# Fitting a minibinder to an acidic surface

How can a small protein grip a surface crowded with carboxylates? This site on a septum formation-related domain-containing protein mixes acidic side chains with nonpolar patches, so a binder must cover the oily parts while compensating for the water it strips from the charged ones.

Target sequence: MMKLRTRRALALAGAAAALSIALTGCSALNGILGGGSGDADRDEDTGQVTESSNIDIFALKVGDCKMESPEGLLSDADVVPCEQPHDEEVYYELKMDDGEFSSDDVDAASQECIGDAFTNFIGIDYNSSSLEVYPITPTQDTWDELNDRVIQCVVTNPAGQTTGSLAGSGL

Starting binder, 82 residues: MTKEEFKEIFRKEFFKKYPEFVKEMIKEYKKKGRKAFRKGAAYFMFRYFVVRFFRGYEVDIPKKERIEIAFELFEEKVKKEI

Predicted starting complex, target first:
């Protein structure tokens, strides 16, 4: 049986899929088969990940630290406690307006990742920073099937893995 | 890593490591043209994948310059795909 998963795009896949691709119709969450939610163990008060795990991509939250994902569409993420070495950190998310799916709209909305959200999080503007970012976006499939409207902004350090948050780092 | 080493590794290994990503980038570039490509999410992802590929390497080139070099080498690839 093919695994029933919906997949979010790294921004590229969303743009490419605007025309014809994501017709697989993968649906329904399988992450709860063992009674779990497909989410991480999280501190009850802070929501922070307390143990490394592979989670459903839709369980990813602002503040989460993660390992580098494969290229293409994402069904899951390898999250770790931020005090452990990690590749990437989710620092912002935005919700797009309802309407028809448009890859141009996703492109435009994704630019928020390098605006004030980046400056407020890192402490310097994107054009001055050594860090890089990318958005995790809806696809046509997740937009239509799950009412997915969320873009999450992810930051990474070209110099290597990070321990702790990049908040206020000025890097 | 020097500029020439960066170019050599990028030409030889980047396209081989990320074949599906590169295929989608070429498709998007041909669809939108250079100007629109550089303003959109595709170029956003291109920058990320360049950085991701070289993560942890000591690259003696500022981030912005290495991305522009990488983009020029990508455009050479696009021309070969005519």
């Amino acid at each position: 049986m093919m695994k029933l998963r919906t997949r979010r795009a790294l921004a590229l896949a969303g743009a490419a899929a605007a025309l014809s691709i994501a017709l697989t119709g993968c649906s329904a969450l399988n992450g709860i088969l063992g009674g779990g939610s497909g989410d991480a163990d999280r501190d009850e008060d802070t929501g922070q990940v307390t143990e490394s795990s592979n989670i459903d991509i839709f369980a990813l939250k602002v503040g989460d630290c993660k390992m580098e994902s494969p290229e293409g569409l994402l069904s899951d993420a390898d999250v770790v406690p931020c005090e452990q070495p990690h590749d990437e950190e989710v620092y912002y998310e935005l919700k797009m307006d309802d309407g028809e799916f448009s890859s141009d709209d996703v492109d435009a909305a994704s630019q928020e990742c390098i605006g004030d959200a980046f400056t407020n999080f890192i402490g310097i503007d994107y054009n001055s920073s050594s860090l890089e970012v990318y958005p995790i976006t809806p696809t046509q499939d997740t937009w239509d099937e799950l009412n997915d409207r969320v873009i999450q902004c992810v930051v990474t350090n070209p110099a290597g893995q990070t321990t702790g948050s990049l908040a206020g780092s000025g890097l | 890593m020097t500029k020439e080493e960066f170019k050599e590794i990028f030409r030889k290994e980047f396209f081989k490591k990320y074949p599906e990503f590169v295929k989608e980038m070429i498709k998007e570039y041909k669809k939108k043209g250079r100007k629109a490509f550089r303003k959109g999410a595709a170029y956003f992802m291109f920058r990320y994948f360049v950085v991701r590929f070289f993560r942890g390497y000591e690259v003696d080139i500022p981030k912005k310059e290495r991305i522009e070099i990488a983009f020029e080498l990508f455009e050479e690839k696009v021309k070969k795909e005519i």

All structures and outcomes here are computed predictions, with no binding measurements behind them. Each variant is built on the running best, initially the starting binder, and compared with it. Substituted residues belong to the binder, and the partners they touch belong to the target.

## Glu24 to Gln, Lys63 to Glu

Problem: Glu24, in helix 2, rests against target Leu12. Lys63, in helix 5, forms a salt bridge with Glu132 and hydrogen-bonds to the Ser129 and Leu131 backbones. What follows from neutralizing one charge and reversing the other?

Solution: Predicted affinity decreases, and the starting design stays. The binder shifts, with Gln24 against target Leu19 and Ala22, and Glu63 against Pro158. Losing the salt bridge is a likely cause, though neither substitution is tested alone.

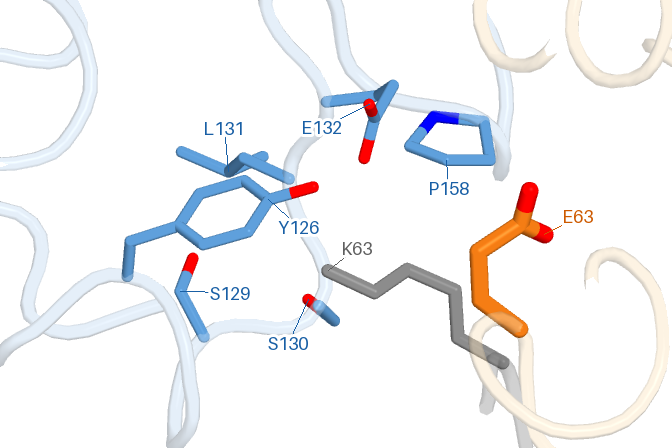
Lys63 to Glu near target Glu132 and Pro158, with the old side chain gray, the new one orange and target residues blue. Each close-up shows one of several predicted models, with close polar atoms joined by dashes; some don't hold up in repeat predictions, and the text doesn't count them.

## Met45 to Val, Arg55 to Lys

Problem: Met45, in helix 4, touches target Leu10, Ala11 and Tyr134. Loop residue Arg55 pairs with Glu68 and hydrogen-bonds to Thr156. How do smaller relatives fare?

Solution: They decrease predicted affinity and are dropped. Val45 reaches only Ala11, while Lys55 keeps Thr156 but trades Glu68 for Asp87. Either reduced packing or the changed pairing could be responsible.

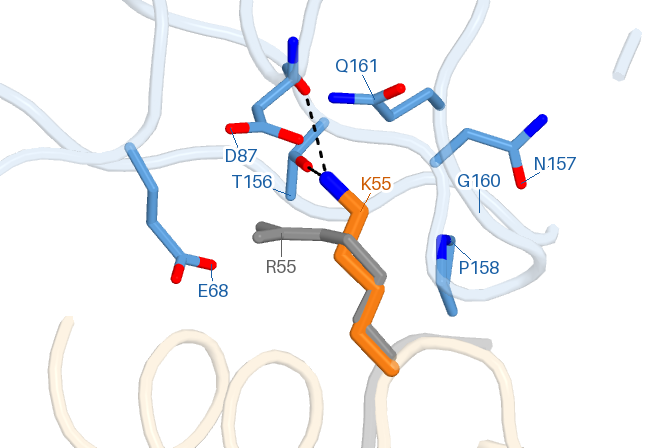
Arg55 to Lys near target Glu68, Asp87 and Thr156.

## Phe44 to Tyr, Arg47 to Glu

Problem: In helix 4, Phe44 lies against target Gln111, Ile114, Val133 and Pro135, while Arg47 bonds with Tyr126 and Glu132. What do an added hydroxyl and a reversed charge do?

Solution: Predicted affinity decreases sharply, and the pair is discarded. The variant cannot be placed reliably, so its contacts are unknown. Repulsion from Glu132 and burial of the hydroxyl are both plausible costs.

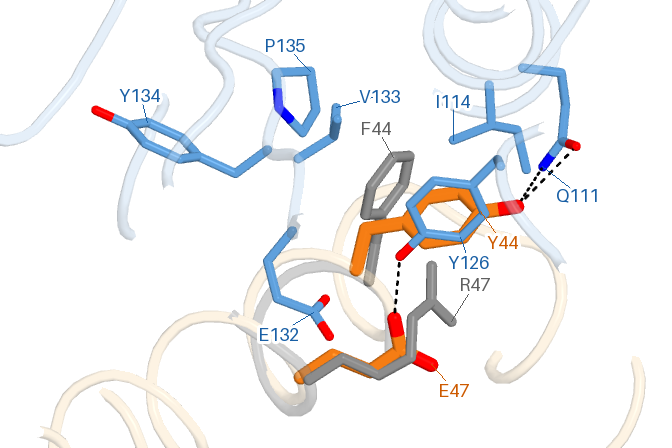
Phe44 to Tyr and Arg47 to Glu near target Ile114, Tyr126 and Glu132.

## Tyr48 to Phe, Arg52 to Asn

Problem: Further along helix 4, Tyr48 hydrogen-bonds to target Glu88, and Arg52 engages Glu68 and the Ser69 backbone. What happens without the hydroxyl and the charge?

Solution: A large decrease in predicted affinity leaves the running best unchanged. No dependable binding geometry emerges. Those polar bonds probably matter, but their contributions cannot be separated.

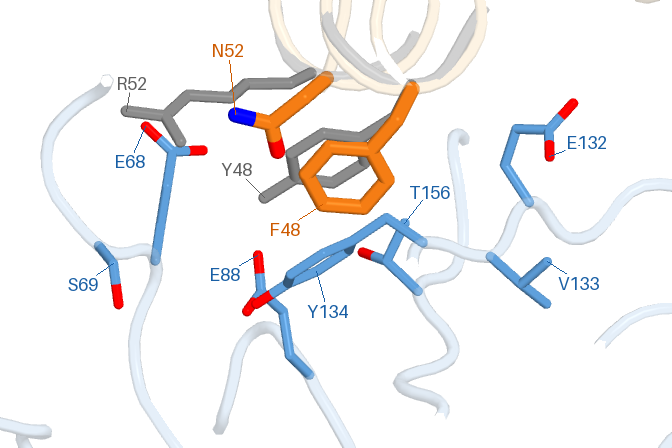
Tyr48 to Phe and Arg52 to Asn, overlaid on the earlier pose, near target Glu68, Ser69 and Glu88.

## Glu20 to Leu, Phe49 to Tyr

Problem: Glu20, in helix 2, grazes target Glu71. Phe49, in helix 4, contacts Leu10 and Glu71. How does this pair affect the fit?

Solution: Predicted affinity increases, and both substitutions are carried forward. Leu20 and Tyr49 each sit against Glu71. Replacing a nearby negative charge with packing surface may help, although neither change can claim the credit alone.

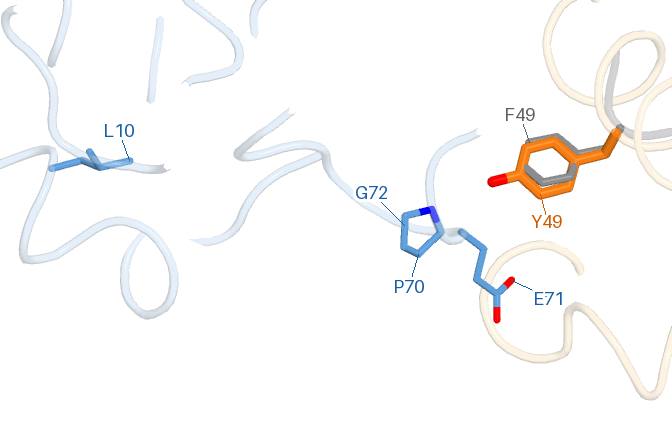
Phe49 to Tyr near target Leu10, Pro70 and Glu71.

## Pro19 to Lys, Lys63 to Tyr

Problem: Pro19, in helix 2, brushes target Glu71, and Lys63 still pairs with Glu132. What comes of adding lysine at one position and replacing it at the other?

Solution: The variant decreases predicted affinity and is set aside. Lys19 finds no lasting partner, and binder Phe21 loses its backbone bond to Glu71. Tyr63 touches Pro158 and hydrogen-bonds to Glu132, perhaps a poor exchange for a salt bridge.

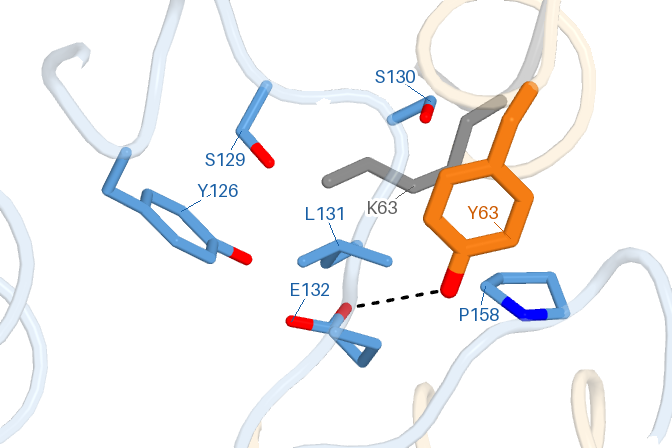
Lys63 to Tyr near target Glu132 and Pro158.

## Lys63 to Arg

Problem: Lys63 links target Glu132 with the Ser129 and Leu131 backbones. Does the kind of positive group matter?

Solution: Predicted affinity increases, and arginine joins the running best. It keeps Glu132 and Ser129 and bonds to Tyr126 in place of Leu131. Its broad guanidinium group probably spans these partners better while preserving the charge.

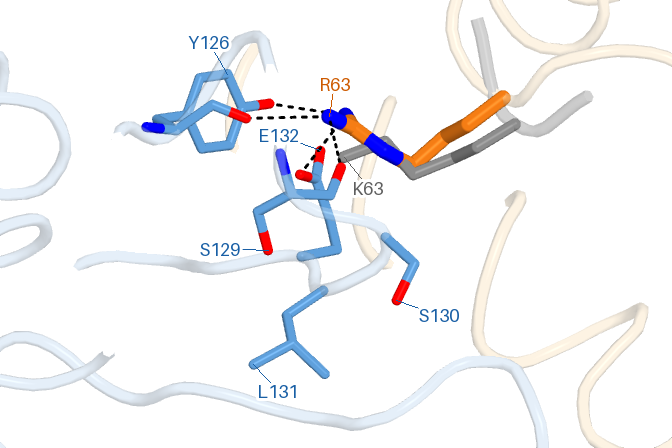
Lys63 to Arg near target Tyr126, Ser129 and Glu132.

## Ala36 to Gly

Problem: Ala36, in helix 3, has no persistent target contact. What does removing its methyl group do?

Solution: Predicted affinity is essentially unchanged, and alanine stays. Gly36 only skims Asp107, suggesting a peripheral position.

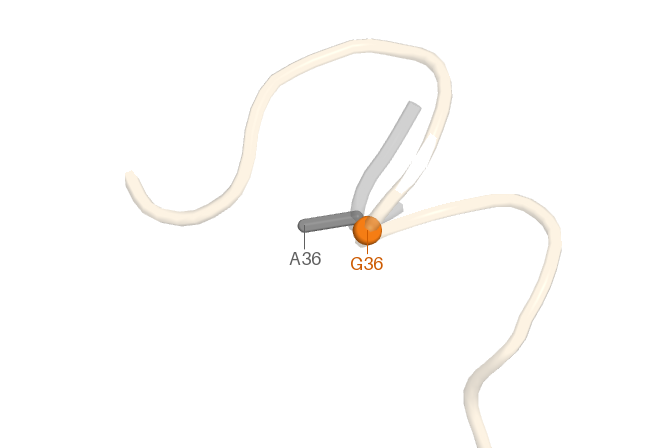
Ala36 to Gly, with no target residue close enough to draw.

## Ala41 to Tyr, Met45 to Val

Problem: Ala41, in helix 4, hydrogen-bonds through its backbone to target Asp107, and Met45 leans on Tyr134. What if the first grows and the second shrinks?

Solution: Predicted affinity decreases steeply, so neither is kept. Tyr41 reaches Ala9, Leu10, Pro135 and Thr137, while Val45 exchanges Tyr134 for Leu10 and Ala11. Binder Leu20 and Phe21 lose contacts with Glu71, so the added packing may come at the expense of the existing fit.

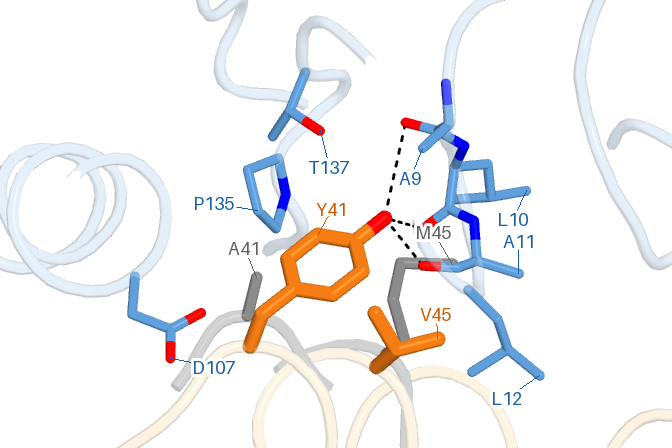
Ala41 to Tyr and Met45 to Val near target Leu10, Asp107 and Pro135.

## Phe44 to Leu

Problem: Phe44 covers target Ser110, Gln111, Ile114, Val133 and Pro135. How does a smaller, branched hydrocarbon compare?

Solution: Leucine increases predicted affinity and is retained. It contacts Ser110, Ile114 and Pro135, while binder Met45 gains packing against Pro135 and binder Arg47 against Tyr126. Less bulk may let helix 4 settle more comfortably.

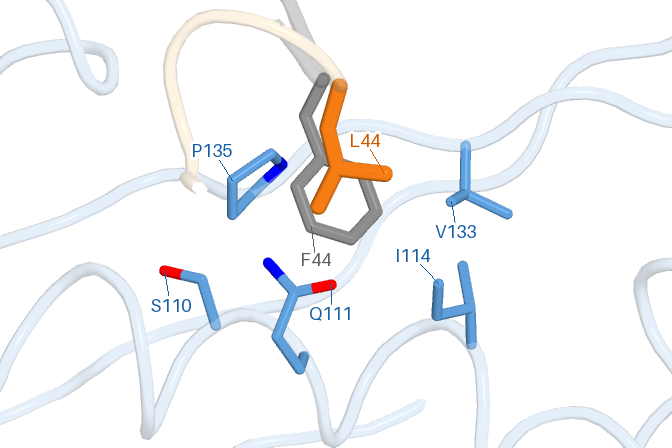
Phe44 to Leu near target Ser110, Ile114 and Pro135.

## Lys12 to Glu, Tyr48 to Ala

Problem: Lys12, in helix 1, has no regular partner. Tyr48 bonds to target Glu88 and lies against Tyr134 and Thr156. What follows a charge reversal and removal of the ring?

Solution: Predicted affinity decreases, and both are dropped. Glu12 remains unengaged, Ala48 keeps only Tyr134, and binder Leu44 loses Ser110 and Ile114. The missing tyrosine is the likelier cause, though it is not isolated here.

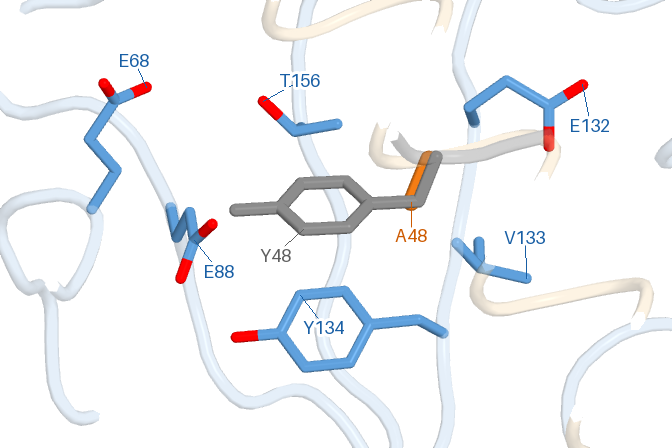
Tyr48 to Ala near target Glu88, Tyr134 and Thr156.

## Ala41 to Arg, Arg52 to His

Problem: Ala41 offers its backbone to target Asp107, while Arg52 holds Glu68 and the Ser69 backbone. What does relocating the arginine do?

Solution: Predicted affinity decreases greatly, and the running best stands. Arg41 forms a salt bridge with Asp107, but His52 only hydrogen-bonds to Glu68. The binder shifts, and its Tyr18 and Leu20 leave Glu71. Crowding at 41 or lost reach and charge at 52 may outweigh the new pairing.

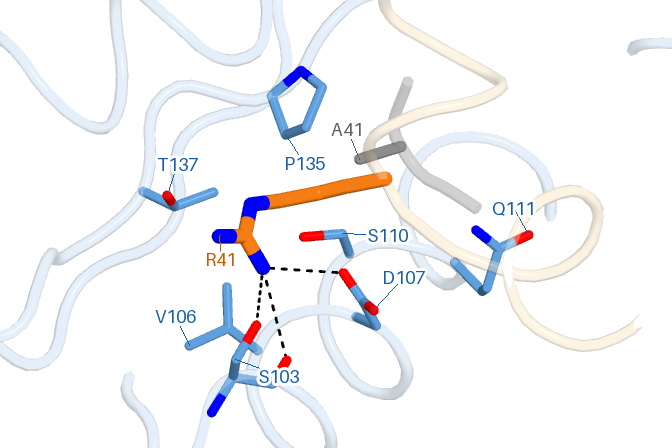
Ala41 to Arg near target Val106 and Asp107.

## Lys39 to Asn

Problem: Lys39, in helix 3, uses its backbone to hydrogen-bond to target Gln111. What does a shorter, neutral side chain change?

Solution: Predicted affinity holds about level, and lysine remains. Asn39 makes the same bond, which presumably depends little on the side chain.

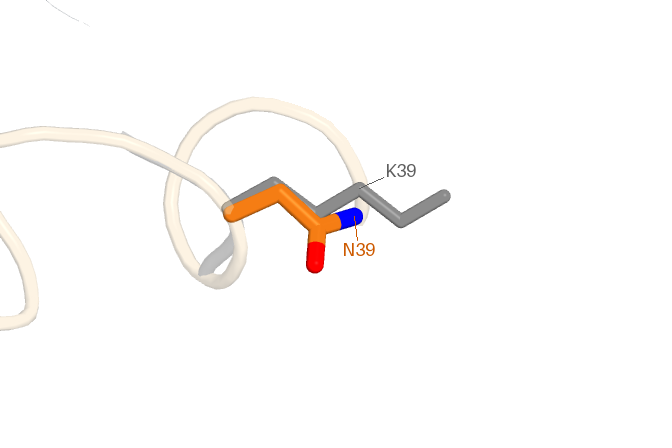
Lys39 to Asn, with no target residue near enough to show.

## Ala41 to Phe, Arg63 to Tyr

Problem: Ala41 has its backbone bond to target Asp107, and Arg63 engages Ser129, Ser130 and Glu132. How do aromatic rings fare here?

Solution: The decrease in predicted affinity is large, and both are rejected. Phe41 meets Asp107, Ser110 and Pro135 without the backbone bond, while Tyr63 hydrogen-bonds to Glu132. The binder moves, losing helix 2 contacts with Glu71. Bulk at 41 and lost charge at 63 may both contribute.

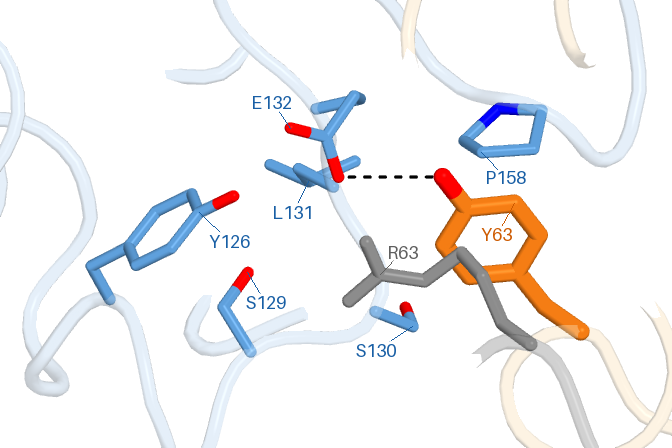
Arg63 to Tyr near target Ser129, Glu132 and Pro158.

## Tyr48 to Glu

Problem: Tyr48 hydrogen-bonds to target Glu88 and touches Tyr134 and Thr156. What happens with a carboxylate in its place?

Solution: Predicted affinity decreases, so tyrosine stays. Glu48 retains Tyr134 and hydrogen-bonds to Thr156, but sits close to Glu68 and Glu88, which probably repel it.

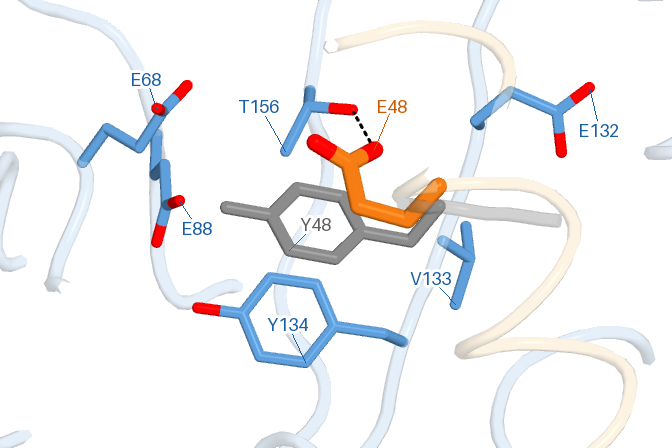
Tyr48 to Glu near target Glu68, Glu88 and Thr156.

## Lys64 to Glu

Problem: Lys64, in helix 5, makes no sustained target contact. Does reversing its charge matter?

Solution: Predicted affinity scarcely moves, and the substitution is not adopted. Glu64 also lacks a partner, which may explain the tolerance, although binder Leu44 and Arg47 lose some packing.

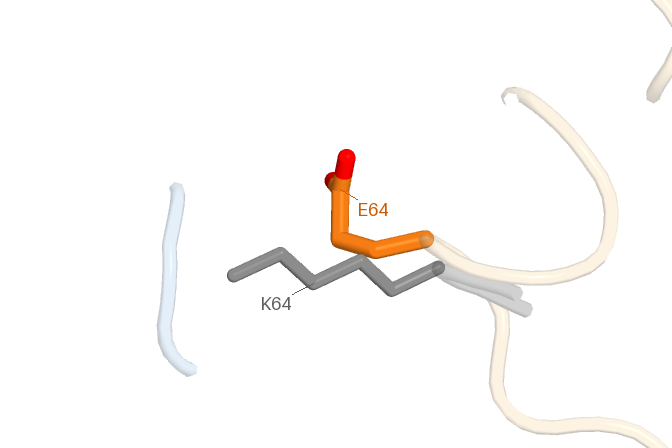
Lys64 to Glu, with no target residue within drawing range.

## What this target wants from a binder

The overall best design combines Glu20 to Leu, Phe44 to Leu, Phe49 to Tyr and Lys63 to Arg, for a large increase in predicted affinity over the start.

Final sequence: MTKEEFKEIFRKEFFKKYPLFVKEMIKEYKKKGRKAFRKGAAYLMFRYYVVRFFRGYEVDIPRKERIEIAFELFEEKVKKEI

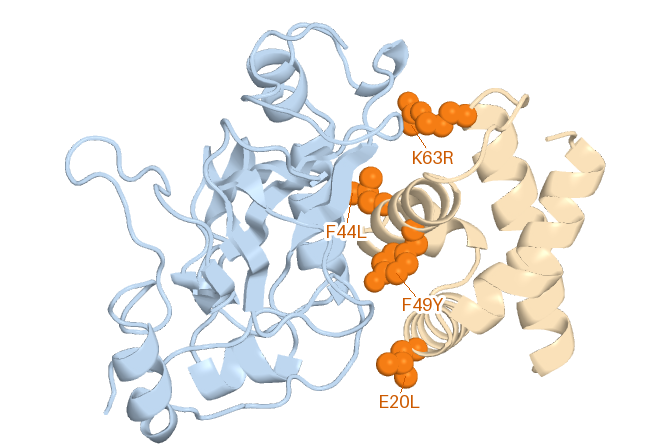
The final complex, with the target pale blue, the binder pale orange and side chains that differ from the start as orange spheres.

The predictions favor an interface built around binder helix 4, with positive charges placed directly at target acids: Arg52 and Arg55 at Glu68, and Arg47 and Arg63 near Glu132. The evidence is cleanest at 63, since the other arginines change only in paired substitutions.

They also favor leucine at 44 against Ile114 and Pro135, methionine at 45 against Tyr134, and tyrosine at 48 to combine packing with a bond to Glu88. Binder Leu20 and Tyr49 are favored as a pair around target Glu71.

Position 41 appears best kept small, although every larger residue there comes with a second change. The predictions discourage acids at 47, 48 and 63 and shorter residues at 45, 52 and 55, while the substitutions tried at 36, 39 and 64 make little difference.